Changing a minibinder against a DUF4890 protein

The target was a DUF4890 domain-containing protein from Flavobacteriaceae.

Target sequence: MLGTQNVSAQSLSQNQDRPEVAAKTQLHELTNQLNLSGEQGRTIYRALVTREVSYRKSVETNGAKSTQVSSDNKNTDAVFYAEMKKILKPEQFKKWESSLKK

Starting binder sequence: SYTHEEKIELIEEIAEKKFGKVLERANNLSMDEIEKELDKVEEELLAMVEEMDEDPKDDILESFVYYKIAKGLIKIKEQLKNN

Modelled complex:
Amino acid sequence: MLGTQNVSAQSLSQNQDRPEVAAKTQLHELTNQLNLSGEQGRTIYRALVTREVSYRKSVETNGAKSTQVSSDNKNTDAVFYAEMKKILKPEQFKKWESSLKK
Amino acid sequence: SYTHEEKIELIEEIAEKKFGKVLERANNLSMDEIEKELDKVEEELLAMVEEMDEDPKDDILESFVYYKIAKGLIKIKEQLKNN
């Protein structure tokens, strides 16, 4: 075995909910909902991964019950909302925005 | 051929070098310029993954690239806030 502890691979094999995996599931749902193009899908996927990593970092830093997590999530959601507005066509954006309310 | 873990380690090593170069320049760049540099890093890493990934159906290596880009952007933004 070559010389390094296999910590990264072990984390991947033991972590059932990796942020990039969770983001891919969300991307598939959005693609079906909005009929995303390949280019839209790639760009939105990056935004989804960034959002998921941001959510998890706030919890890791502050603890799940912290009011700081609520504040951080509002910022994270605002960034993601702005990204979706840039990426989506107007009709796609209206459909997506409506689904946030139910 | 190389294992999945060995390919991830190579991607991580190269990504860390590329982010280091962006981080060294970050105080001299606007946020838009930083995002453009990260798009360039992403493109380079994805091209590398395309060459090395023998079974792209499960997209594990590609997904890891997006994870590293997200982590890099967050780290750069945190450092700029501390300035």

All structures and binding outcomes here were computed, with none measured experimentally.

Step 1. Relative to the starting template, aspartate in place of Glu5 and histidine in place of Ala70 made the predicted interaction far weaker. Binder Glu5 had no stable contact, whereas Ala70 sat against target Val49, Thr50 and Val53, where a ring probably lacked room. The variant could not be placed reliably, and the template stayed.

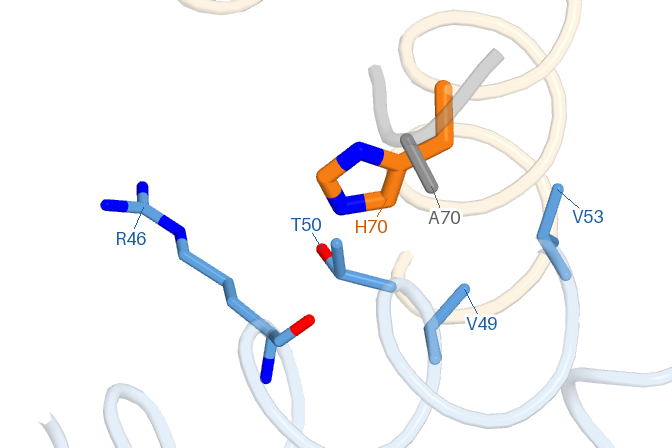
Histidine in place of Ala70 near target Val49, Thr50 and Val53, with the old side chain gray, the new one orange and target residues blue. Here and below, any dashes link polar atoms that lie close in one sampled model; some don't hold up in repeat predictions, and the text doesn't count them.

Step 2. When it came to tyrosine in place of Glu12 and glutamine in place of Glu78, predicted binding got much worse. Binder Glu12 had no steady partner, but Glu78 formed a salt bridge with target Lys57, which neutral glutamine cannot do. That may explain why no dependable complex emerged. Neither change was kept.

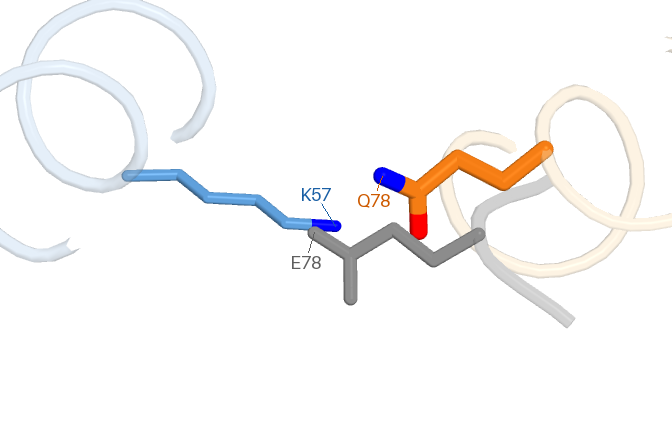
Glutamine in place of Glu78 near target Lys57.

Step 3. The variant with valine in place of Ile74 and arginine in place of Glu78 lost predicted affinity and was dropped. Binder Ile74 had rested on target Val53 and Lys57. Valine shortened that side chain, while arginine put a positive charge where the lysine's acidic partner had been. The binding geometry became uncertain, plausibly through repulsion.

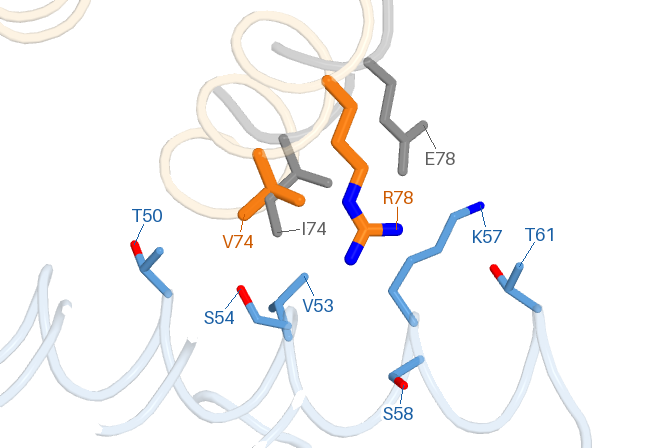
Valine in place of Ile74 and arginine in place of Glu78 near target Val53 and Lys57.

Step 4. Next came lysine in place of Tyr67 and arginine in place of Ala70. Predicted affinity worsened sharply. Binder Tyr67 had covered target Pro19, Glu20 and Val53, next to the patch under Ala70. Long, charged side chains probably suited this largely nonpolar surface poorly. The variant found no convincing position and was discarded.

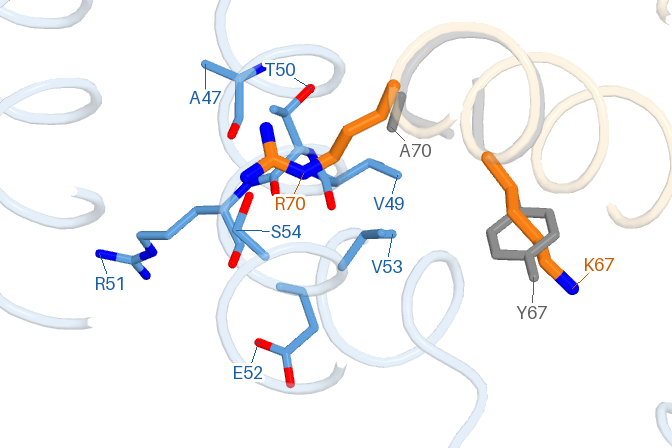
Lysine in place of Tyr67 and arginine in place of Ala70, overlaid on the template's pose near target Val49, Thr50 and Val53.

Step 5. Glutamine in place of Asp59 with methionine in place of Ala70 amounted to a large downgrade in predicted binding. The first removed the charge that paired with target Lys24. The second stayed nonpolar but added bulk, suggesting that size mattered at binder position 70. With the complex unresolved, neither could be singled out, and the template stood.

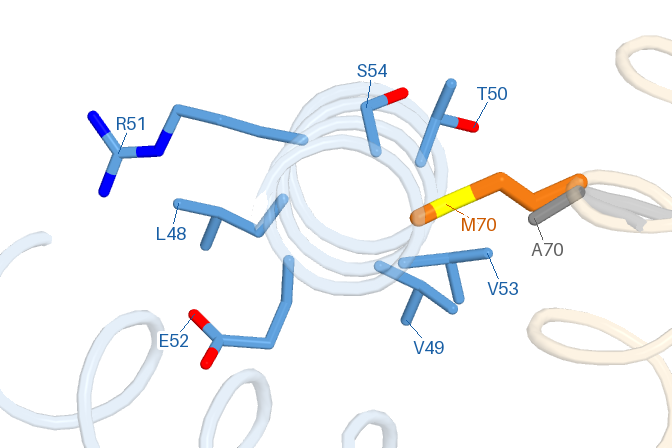
Methionine in place of Ala70, overlaid on the template's pose near target Val49, Thr50 and Val53.

Step 6. The outcome of serine in place of Asp39 and tyrosine in place of Ile74 was a heavy loss in predicted engagement. Serine could not reproduce the salt bridge to target Arg46, and tyrosine may have been too large to lie against target Val53 and Lys57. No trustworthy arrangement was found, and both were abandoned.

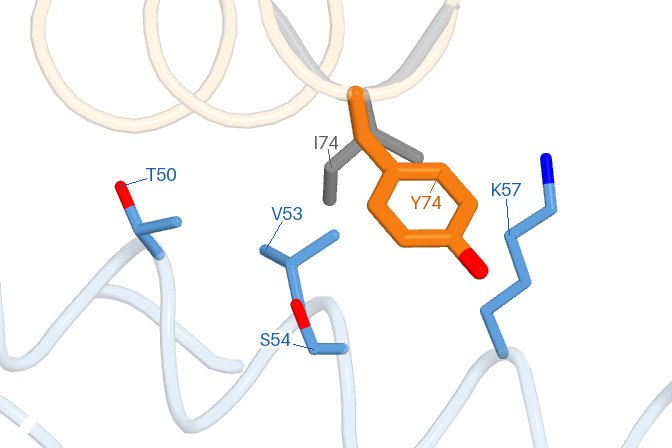
Tyrosine in place of Ile74, overlaid on the template's pose near target Val53 and Lys57.

Step 7. Relative to the template, phenylalanine in place of Glu5 and arginine in place of Ile74 made the predicted interaction much weaker. The binder's placement was unclear. Since its Glu5 had no lasting contact, the likelier cause was arginine, which brought length and positive charge beside target Val53 and Lys57. The template was retained.

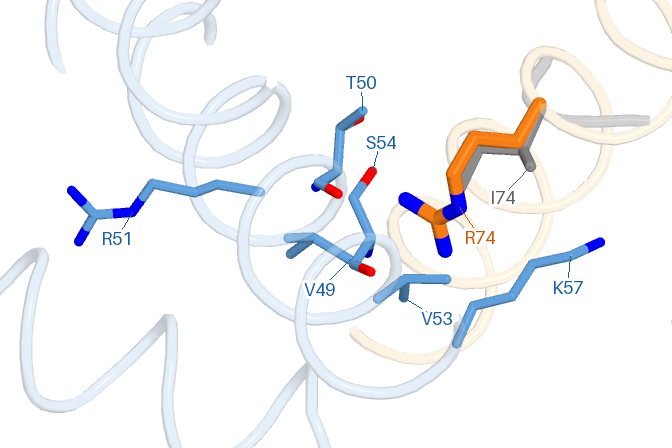
Arginine in place of Ile74, overlaid on the template's pose near target Val53 and Lys57.

Step 8. With glutamate in place of Ile8 and aspartate in place of Ser63, predicted binding got far better. Binder Ile8 had only grazed target Leu12, whereas Glu8 formed a salt bridge with target Arg18. Binder Ser63 had touched target Glu20 and hydrogen-bonded to Tyr45; Asp63 gave up that bond, lay against both residues and paired with target Lys24. Each acid thus met a positive partner, a plausible source of the gain, though their shares were not separated. Binder Ile74 also reached target Thr50, while Ala70 lost target Val53. This variant became the template.

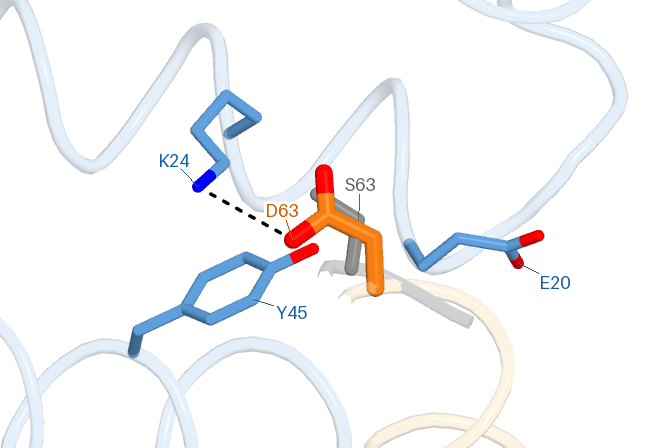
Aspartate in place of Ser63 near target Glu20, Lys24 and Tyr45.

Step 9. The variant carrying aspartate in place of Tyr66 and glutamate in place of Tyr67 lost a great deal of predicted affinity. Binder Tyr66 had leaned on target Tyr45 and Arg46, and Tyr67 on target Pro19, Glu20 and Val53. Small acids probably could not replace those broad ring surfaces, and Glu67 risked repelling target Glu20. No credible complex formed, so both tyrosines stayed.

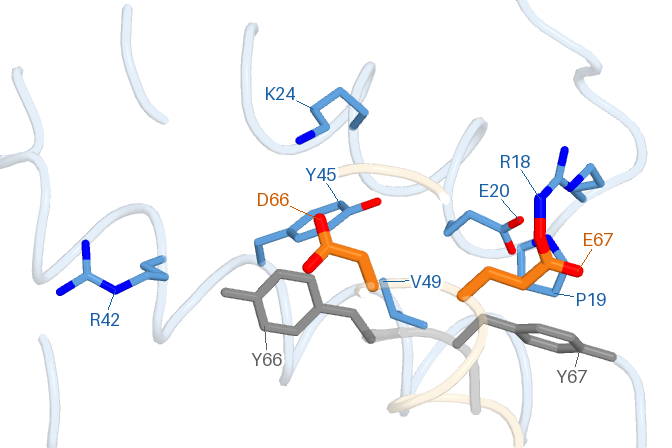
Aspartate in place of Tyr66 and glutamate in place of Tyr67 near target Pro19, Glu20 and Tyr45.

Step 10. Next came aspartate in place of Phe64 and isoleucine in place of Tyr66. Predicted affinity worsened greatly. Binder Phe64 had merely brushed target Arg18 and Glu20, so losing the Tyr66 ring seemed the more direct explanation, although aspartate might also have disturbed the binder's fold. The pose was left in doubt and the variant set aside.

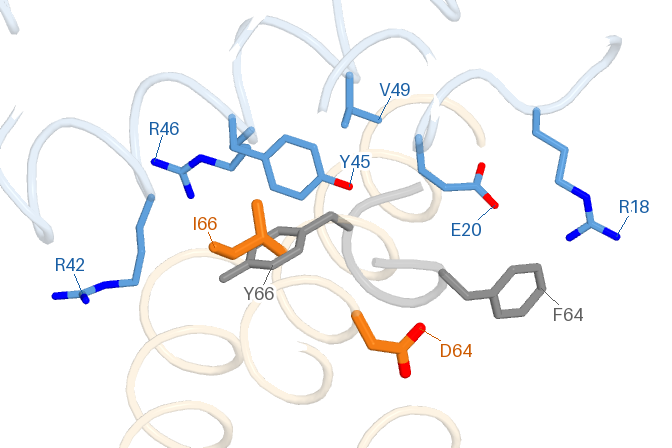
Aspartate in place of Phe64 and isoleucine in place of Tyr66 near target Arg18, Glu20, Tyr45 and Arg46.

Step 11. Proline in place of Glu8 with glutamate in place of Asp39 was roughly neutral for predicted binding. The salt bridge to target Arg18 disappeared, but binder Pro8 and Phe64 settled against target Leu12, perhaps compensating. Either acid at binder position 39 only skimmed target Arg46. The bridge from position 8 therefore looked replaceable. The template remained that of step 8.

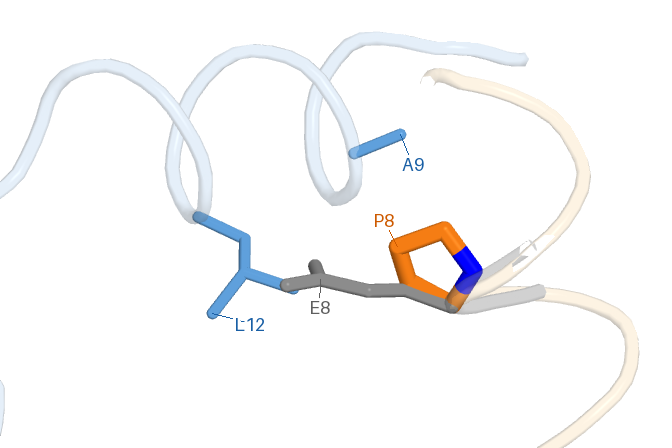
Proline in place of Glu8 near target Ala9 and Leu12, with the old binder overlaid on the new pose.

Step 12. The outcome of asparagine in place of Asp39 and arginine in place of Glu78 was a large predicted loss. Binder Asn39 lost an already marginal contact with target Arg46, and Ile60 left target Leu12. More tellingly, binder Arg78 still lay against target Lys57, turning a salt bridge into a close meeting of like charges. Both changes were rejected.

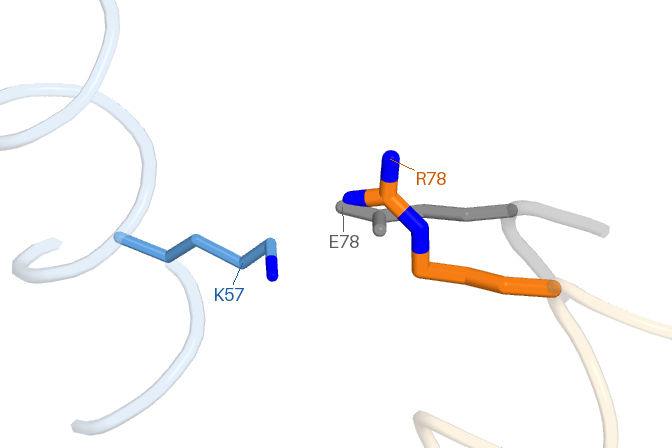
Arginine in place of Glu78 beside target Lys57.

Step 13. Relative to the template, tyrosine in place of Asp63 and tryptophan in place of Tyr66 made the predicted interaction far weaker. Binder Tyr63 touched target Lys24, Leu27 and Tyr45, with a backbone hydrogen bond to the last, but the salt bridge was gone. Binder Trp66 exchanged target Arg46 for Arg42. Nearby, binder Tyr67 moved from target Val53 to Val49 and Ala70 lost target Thr50, suggesting that the larger rings displaced the helix. Neither was kept.

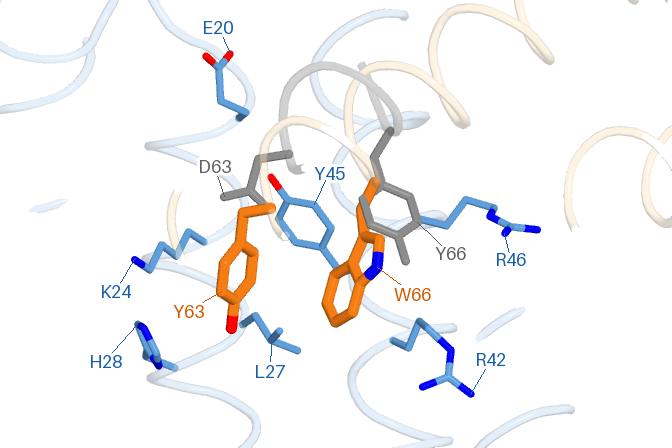
Tyrosine in place of Asp63 and tryptophan in place of Tyr66 near target Lys24, Leu27, Arg42 and Tyr45.

Step 14. When it came to tryptophan in place of Asp63 and leucine in place of Tyr67, predicted binding got much worse. Tryptophan offered target Lys24 no countercharge, and leucine was probably too small to span target Pro19, Glu20 and Val53. The model could not settle on a complex, and the template held.

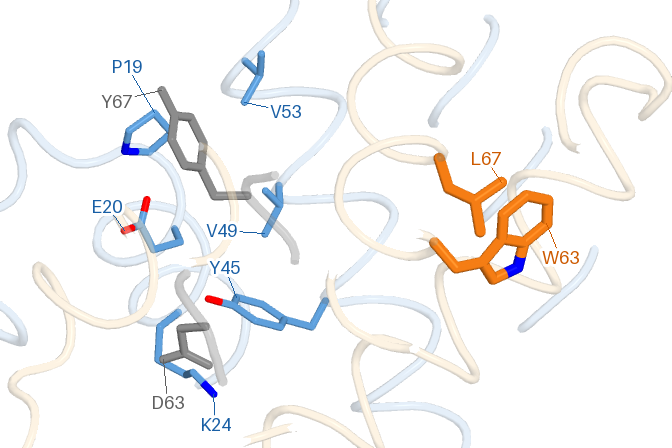
Tryptophan in place of Asp63 and leucine in place of Tyr67, overlaid on the template's pose near target Glu20, Lys24 and Val53.

Step 15. The variant with aspartate in place of Glu8 and phenylalanine in place of Tyr66 lost much of its predicted affinity and was dropped. The shorter acid no longer paired with target Arg18 and only grazed Leu12. Binder Phe66 kept target Tyr45 but traded Arg46 for Arg42, while binder Asp63 lost target Tyr45 and Ile74 lost target Ser54. Since step 11 had tolerated losing the Arg18 bridge, the missing tyrosine hydroxyl may have mattered, though it was not tested alone.

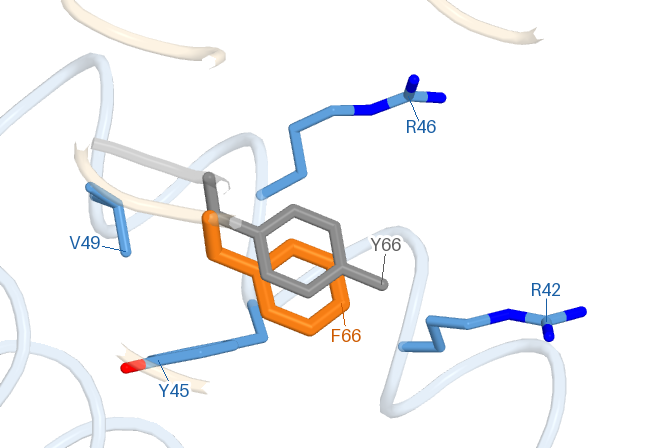
Phenylalanine in place of Tyr66 near target Arg42, Tyr45 and Arg46.

Step 16. Next came isoleucine in place of Asp63 and proline in place of Ala70. Predicted affinity worsened steeply. Isoleucine could not form the salt bridge to target Lys24, and proline, lacking a backbone amide hydrogen, probably distorted the binder's third helix over target Val49 and Thr50. No reliable fit emerged, and the template stayed.

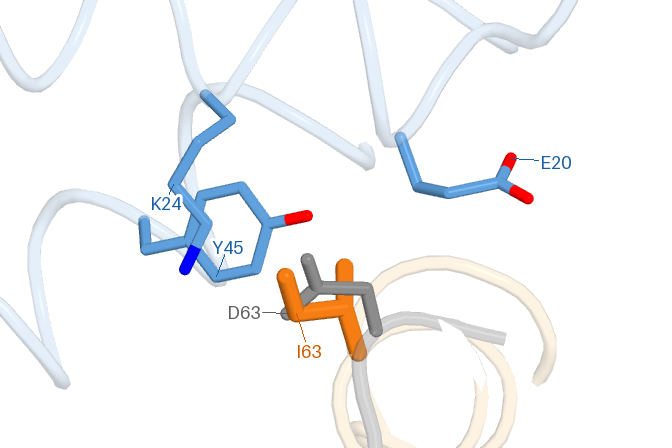
Isoleucine in place of Asp63, overlaid on the template's pose near target Glu20, Lys24 and Tyr45.

Step 17. Lysine in place of Glu8 with serine in place of Asp63 was a major downgrade in predicted binding. Both acids from step 8 were removed, and the binder had no well-defined position. Serine had been workable in the starting design, so repulsion between binder Lys8 and target Arg18 may have added to the damage. The variant was discarded.

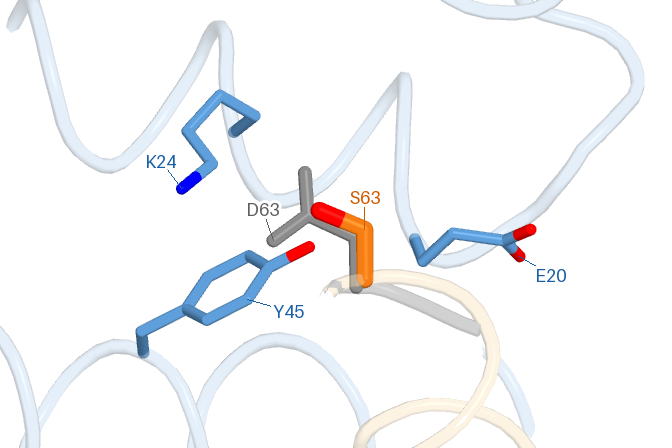
Serine in place of Asp63, overlaid on the template's pose near target Glu20, Lys24 and Tyr45.

Step 18. The outcome of tryptophan in place of Glu42 and histidine in place of Ile60 was a large loss in predicted engagement. Binder Trp42 lay against target Arg42, without the former salt bridge to target Arg46. Binder His60 kept neither of isoleucine's contacts, with target Leu12 and Ser13. Either loss could have contributed, and neither change was carried forward.

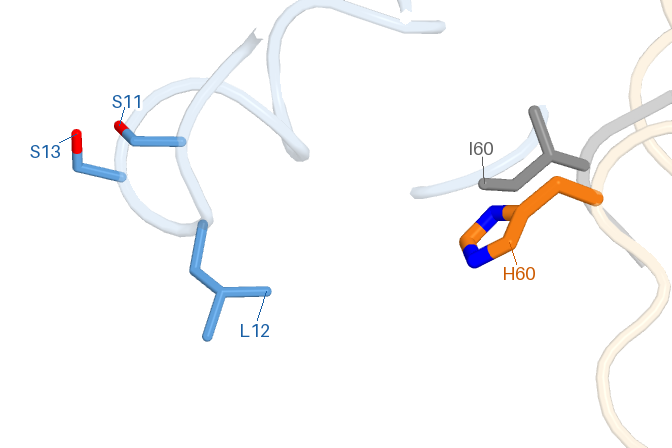
Histidine in place of Ile60 near target Leu12 and Ser13.

Step 19. Relative to the template, arginine in place of Ile60 and valine in place of Ile74 made the predicted interaction stronger. Binder Arg60 gave up target Leu12 and Ser13 without finding a stable partner. Binder Val74 kept target Val53 and Lys57 but released Thr50 and Ser54, while Ala70 regained target Val53. Valine may have let the helix sit closer, but the contacts did not clearly explain the gain. In hindsight, Arg78 and Trp42 were the likelier liabilities in steps 3 and 18. This variant became the template.

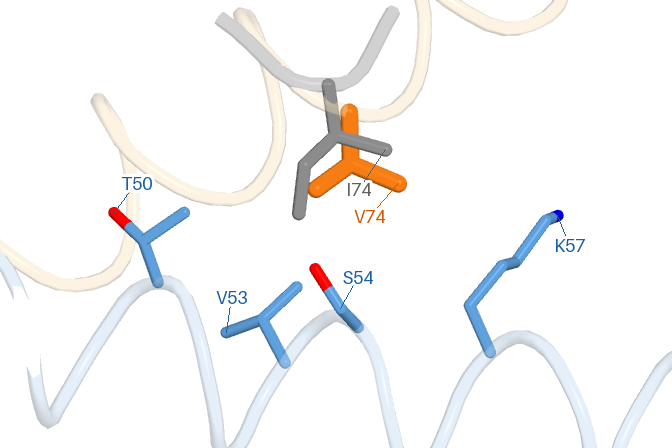
Valine in place of Ile74 near target Thr50, Val53, Ser54 and Lys57.

The best design combined Glu8, Arg60, Asp63 and Val74. It had a confidently modelled interface and was predicted to bind far better than the starting design.

Final binder sequence: SYTHEEKEELIEEIAEKKFGKVLERANNLSMDEIEKELDKVEEELLAMVEEMDEDPKDDRLEDFVYYKIAKGLVKIKEQLKNN

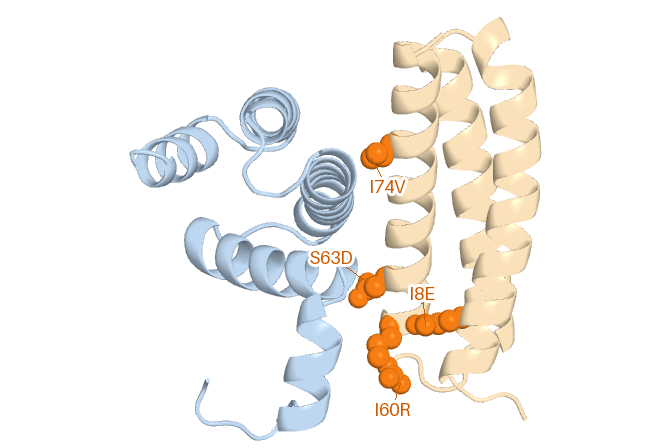
The whole final complex, with the target pale blue, the binder pale orange and side chains that differ from the start as orange spheres.

Although changes always came in pairs, the predictions favored a consistent interface centered on the binder's third helix. They favored tyrosine at binder position 66 against target Tyr45 and Arg46, and at 67 across target Pro19, Glu20 and Val53. Further along, they favored alanine at 70 over target Val49, Thr50 and Val53, and a compact aliphatic residue at 74 against target Val53 and Lys57, with binder Lys71 also touching that valine.

Around this center, they favored acids facing the target's positive charges: binder Asp63 with target Lys24, Glu78 with target Lys57, and Glu42, aided less consistently by Asp39, with target Arg46. Binder Glu8 paired with target Arg18, though proline appeared tolerable there, and position 60 needed no direct contact. The predictions argued against bulk or proline at binder position 70, large side chains at 74, hydrophobic replacements at 63, positive charge at 8 or 78, and replacing either central tyrosine.